A methionine on one strand of the target, the Cupin 2 conserved barrel domain-containing protein from Amycolatopsis, lay against both a loop and a helix of the starting 85-residue minibinder. All structures and binding effects were computed rather than measured.

Target: MDTTTTPLPSAGGNLADEDETLTPILRTGIVPTRALSGGRMHLHGATTLAPQRHDTTETAIAIISGHLAVLSGNAMQPFHPQAGDMIYIPVTLPYAVVNLSNNASVLALIFRTDPGFNTDVHRMPELDPAARDQIPDLRRAHHKALLTRRNGHAHRP

Starting binder: NNRIRFLSPEQIMLFIEAFIEFVKALLEQLKKEMEKKDEDEEEKAEKEKKRKALKIALEILEELRAEVQKKKDDDEDEEDEEEDN

Folding the sequences together gives this model.
Amino acid sequence: MDTTTTPLPSAGGNLADEDETLTPILRTGIVPTRALSGGRMHLHGATTLAPQRHDTTETAIAIISGHLAVLSGNAMQPFHPQAGDMIYIPVTLPYAVVNLSNNASVLALIFRTDPGFNTDVHRMPELDPAARDQIPDLRRAHHKALLTRRNGHAHRP
Amino acid sequence: NNRIRFLSPEQIMLFIEAFIEFVKALLEQLKKEMEKKDEDEEEKAEKEKKRKALKIALEILEELRAEVQKKKDDDEDEEDEEEDN
Repeated sequence: MDTTTTPLPSAGGNLADEDETLTPILRTGIVPTRALSGGRMHLHGATTLAPQRHDTTETAIAIISGHLAVLSGNAMQPFHPQAGDMIYIPVTLPYAVVNLSNNASVLALIFRTDPGFNTDVHRMPELDPAARDQIPDLRRAHHKALLTRRNGHAHRP
Repeated sequence: NNRIRFLSPEQIMLFIEAFIEFVKALLEQLKKEMEKKDEDEEEKAEKEKKRKALKIALEILEELRAEVQKKKDDDEDEEDEEEDN
């Protein structure tokens, strides 16, 4: 039996571009790196980093806090890394990052083999519908799991 | 392969430690550059901004390291009680 005290998640969330959600920290122009760069991801509640890919850049994402889904490939298949996890995204693989919470931010550290950090970012708007169409169900499942956990029966799914 | 991969806690810690060493090396290099004489006020301010950015990077890496350790501890406790059997 669901409670009525928790607001429903946003149906589609906001698709945001990388320059709204990622901040370079270490890159050419700040330090003399030749291969590596790093930046910080901050996704506000209900925000989604829109589908994108890198043609020659490997990416690693280390989760600091928050609740997210990473959608990958042309099918936008969901994965759920948790705080303390780190994932590797190979070159050319499309990905999006969905903040499953309405209120809490997702914070992550991003490592790239692009010394300029954001010189090999290619938006993939053709994948936006595939990402959007599943976001409401992903957020609803997350919200339902939180209610089950709060009621003192928080076991693994 | 064309799939997302999760790194093990050991791989994550090795990566974090390597990046910390990298940032520390950059700070040491910057320290040597700041010891050069005849810099004007604009050059000193620019290097100070870089120093602060690198120190913030170390701070974030320490926060990440703590979350990785916390997850490792939590997973070990949950495995004893909530294994898939």

The binder's N-terminal loop paired with the backbone of target M86 and Y88, while its two helices covered a largely hydrophobic surface. All substitutions were in the binder.

## Variant 1

R3I/I60R on the binder: predicted binding fell sharply against the starting design. R3 had grazed target Y88, P90 and L93, and I60 had rested on target L109. The variant could not be placed reliably, although repulsion between the new arginine and nearby target R40 was a plausible cause.

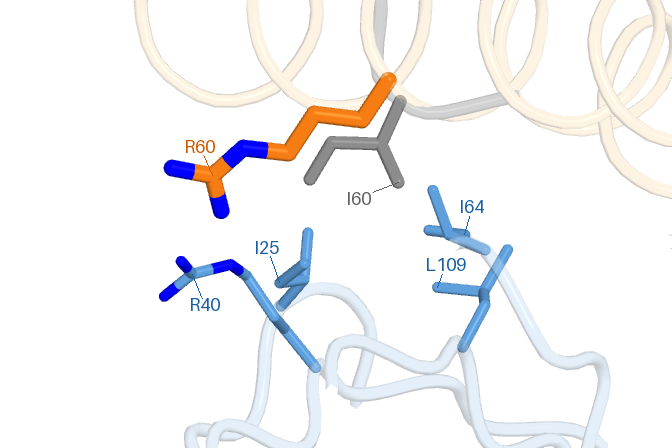
I60R, overlaid on the earlier pose, near target R40 and L109, with the old side chain gray, the new one orange and target residues blue. Here and below, any dashes link polar atoms that lie close in one sampled model; the description keeps to bonds found in a majority of the models.

## Variant 2

The predicted outcome of R5Y/E81R was a loss of binding. R5 had made a backbone hydrogen bond with target Y88, and E81 had no stable contact. The new pose was uncertain, and since tyrosine can make the same backbone bond, the contacts left the loss unexplained.

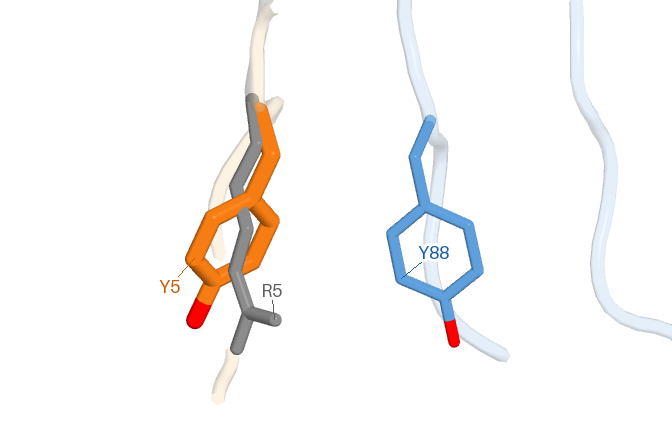
R5Y beside target Y88.

## Variant 3

A53Y/E82Q was binding-neutral in the prediction. A53 had only brushed target I25, whereas tyrosine reached both I25 and I30; position 82 stayed off the interface. The added contact brought no evident benefit, and the pair was dropped.

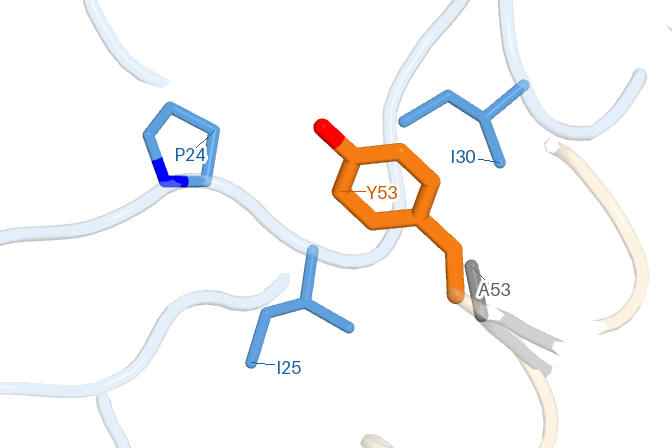
A53Y near target I25 and I30.

## Variant 4

With L64S/E82D included, the binder was expected to underperform the running best. L64 had covered target A62 and I64, but serine kept only I64. Because position 82 again made no stable contact, the small polar residue on a hydrophobic patch was the likelier cause.

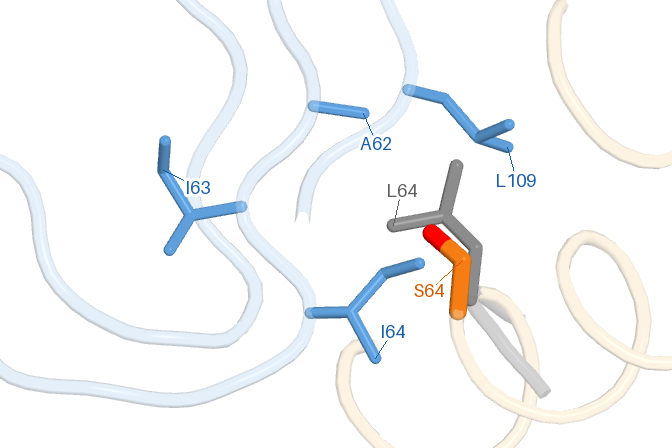
L64S facing target A62 and I64.

## Variant 5

L7V/F15W/E82L on the binder: predicted binding was about level with the running best. Valine preserved L7's backbone bond and packing with target M86 and added I87. Tryptophan lost F15's contacts with target M86 and F111, binder L61 also lost F111, and position 82 remained uninvolved. Gains and losses may have cancelled, and the starting design was retained.

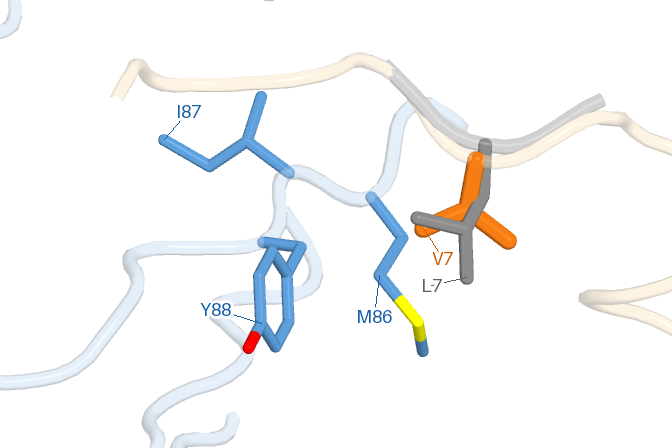
L7V along target M86, I87 and Y88.

## Variant 6

The computed outcome of I4V/I12W was a large loss of binding, with no dependable pose. I4 had nestled among target V70, S72, I87 and I89, and I12 against D85 and M86. Valine may have underfilled the first site, or tryptophan crowded the second.

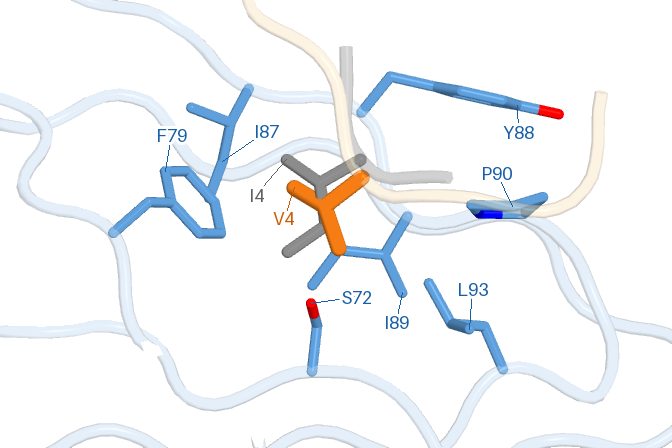
I4V near target S72, I87 and I89.

## Variant 7

I12T/I56E was a gain for predicted binding and became the running best. Threonine kept I12's contact with target M86 but gave up D85. Position 56, previously without a stable partner, formed a salt bridge with target R40. This charge pairing offered a likely explanation, although neither substitution was tested alone.

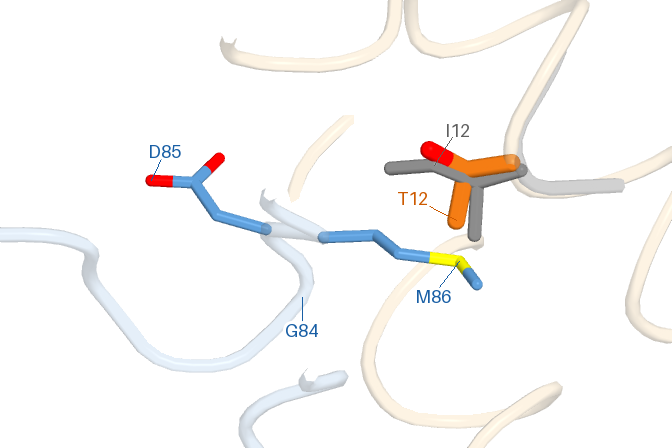
I12T beside target D85 and M86.

## Variant 8

A binder carrying V23W/E63K was predicted to bind more weakly than the running best. Tryptophan leaned on target L26, which valine had barely reached, and lysine kept E63's contact with target I64. Binder I60 gained target R40 and binder K71 hydrogen-bonded to target Q82, but binder F19 lost L26. Tryptophan may have displaced F19, though the contacts did not settle the cause.

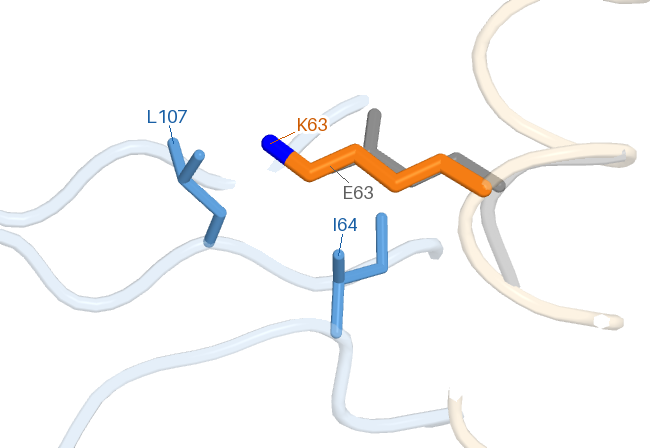
E63K near target I64 and L107.

## Variant 9

R5D/K71E on the binder: computed binding was far below the running best, and the pose was unresolved. R5 had paired with the backbone of target Y88, while K71 had lain against target G84 and formed a salt bridge with D85. Glutamate would probably repel that aspartate, but R5D could also have contributed.

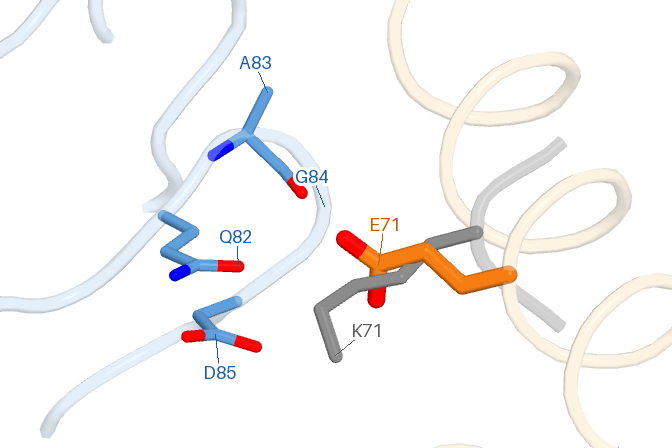
K71E near target G84 and D85.

## Variant 10

The predicted outcome of R5Q/E67W/E79K was a steep loss of binding, without a credible pose. E67 had touched target I64, where tryptophan may have been too bulky, and E79 had no stable contact. This was the third loss involving R5, suggesting a role beyond its backbone bond to target Y88, although it was never replaced alone.

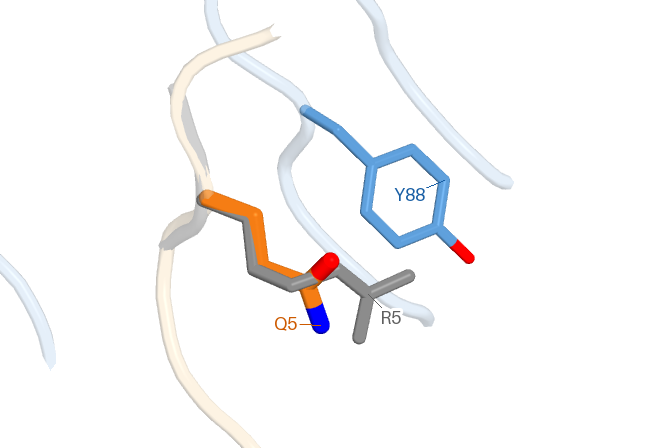
R5Q beside target Y88.

## Variant 11

F6D/E78L was a major loss for modelled binding and left the pose undetermined. F6 had rested on target P81, D85 and I87, whereas E78 lay off the interface. Aspartate removed the ring and would bring a like charge near D85, making it the likelier cause.

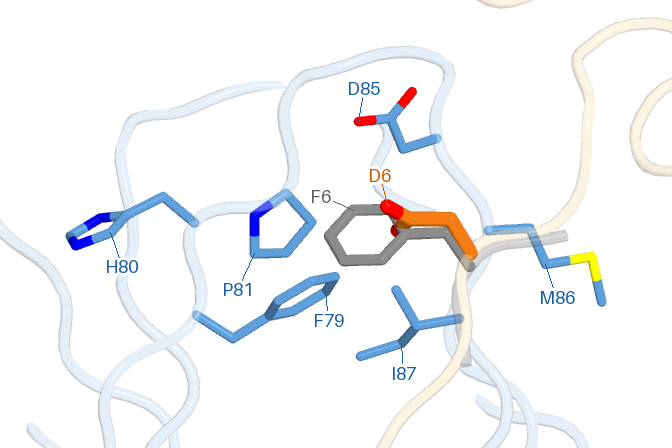
F6D near target P81, D85 and I87.

## Variant 12

With N2S/F6S/E63F, the binder was expected to fall far short of the running best, and no reliable pose emerged. N2 had touched target L93, and E63 target I64. Uncharged serine, like aspartate, stripped the ring from target P81 and I87, so lost aromatic packing fitted both F6 variants, though neither isolated it.

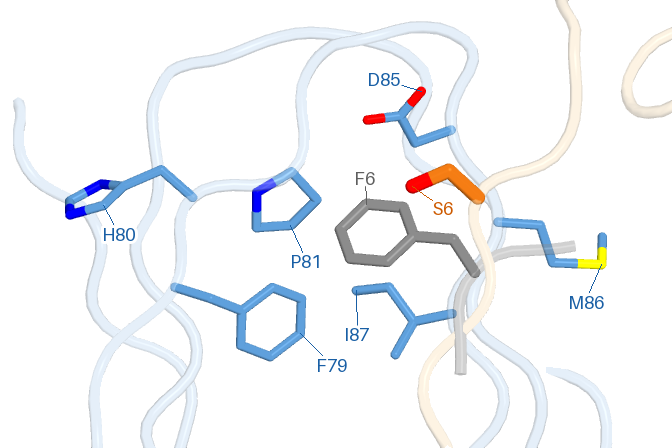
F6S near target P81, D85 and I87.

## Variant 13

F19Q/L26F on the binder: predicted binding rose, giving a new running best. Glutamine kept F19's contact with target F111 but lost target L26. Phenylalanine met target V31 and P32, as the leucine had. Its ring may have fitted the proline better, but with no new partners the contacts did not explain the gain.

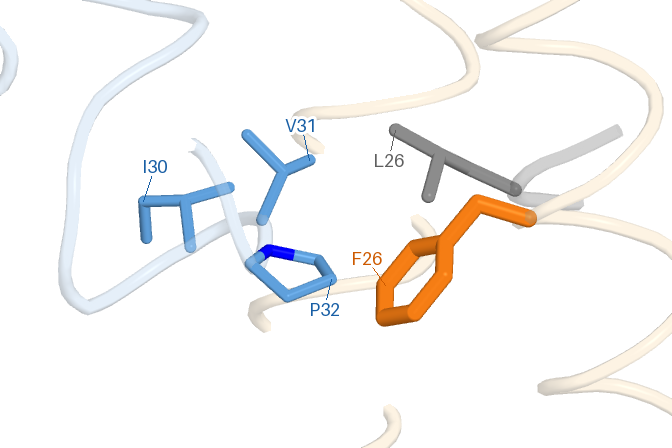
L26F against target V31 and P32.

## Variant 14

The computed outcome of A57F/E67A was a gain in binding, and both were carried forward. A57 had reached only target L26, whereas phenylalanine spanned I25, L26, G38, L109 and F111. Position 67 still touched target I64. Filling this hydrophobic hollow apparently outweighed the loss of binder E56's salt bridge with R40, V23's contact with L26 and E63's with I64.

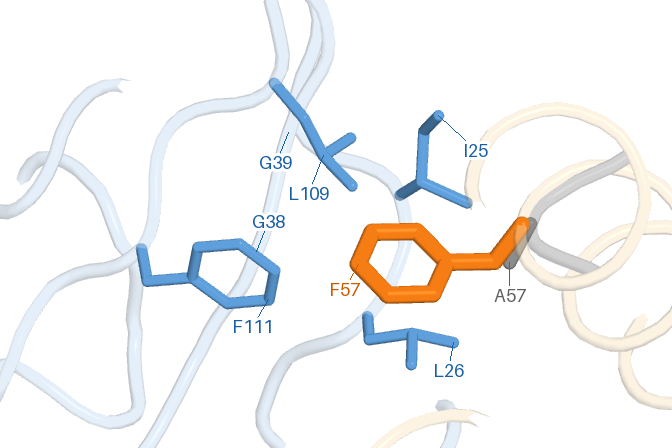
A57F among target I25, L26, G38, L109 and F111.

## Variant 15

I4M/F22R/I60E was a gain for predicted binding and was adopted. Methionine kept target V70, S72 and I87, exchanging I89 for F79. F22 had lacked a stable contact, but arginine hydrogen-bonded to target T33 and the L36 backbone. Glutamate retained I60's packing on target R40 and L109 and added a salt bridge with R40, consistent with the repulsion proposed for I60R.

Elsewhere, binder F15 gained target L36, and binder V23 and F26 gained target L26, while binder E56 lost target I25 and binder A67 lost target I64. The new polar bonds probably helped, but no substitution was isolated.

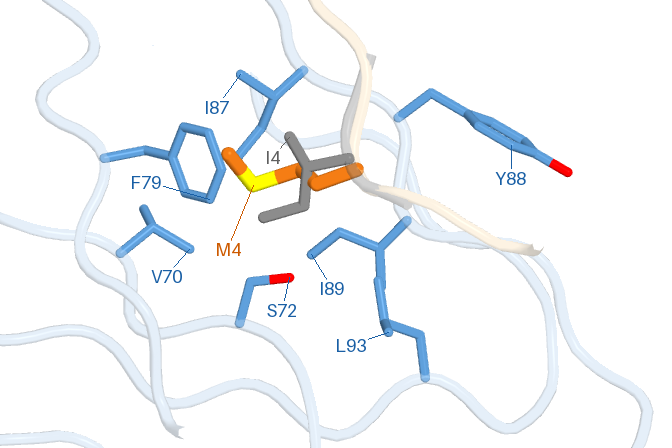
I4M among target V70, S72, F79 and I87.

## Final design and target preferences

Variant 15 was the overall best, with a confidently modelled interface and far stronger predicted binding than the start. It carried I4M/I12T/F19Q/F22R/L26F/I56E/A57F/I60E/E67A.

Final binder: NNRMRFLSPEQTMLFIEAQIERVKAFLEQLKKEMEKKDEDEEEKAEKEKKRKALKEFLEELEELRAAVQKKKDDDEDEEDEEEDN

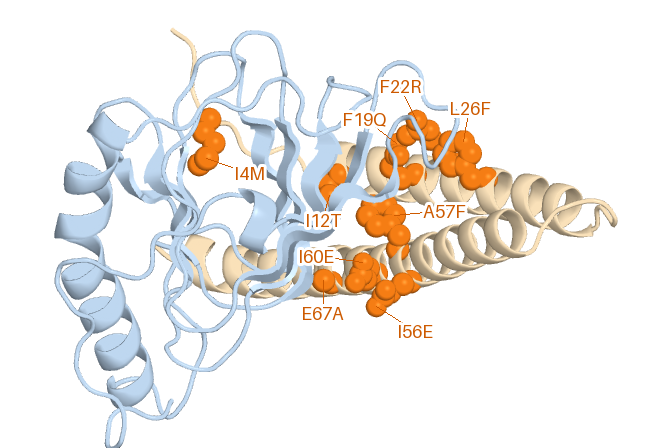
The final complex, with the target pale blue, the binder pale orange and side chains differing from the start as orange spheres.

Although substitutions were always tested in groups, the predictions favored a loop paired through binder R5 and L7 with the backbone of target Y88 and M86, with hydrophobic M4 and aromatic F6 packed around target I87. On the helices, they favored aromatic rings at binder 57, in the hollow by target L26, L109 and F111, and at binder 26, against target V31 and P32. Binder L64 covered target A62 and I64.

The favored polar contacts were glutamates at binder 56 and 60, both bridging to target R40 in the final model, lysine at 71 for target D85, and arginine at 22 for target T33 and the L36 backbone. The predictions argued against like charges facing target R40 or D85, small polar residues at binder 6 or 64 and, more tentatively, replacing binder R5 or placing tryptophan at binder 12, 23 or 67.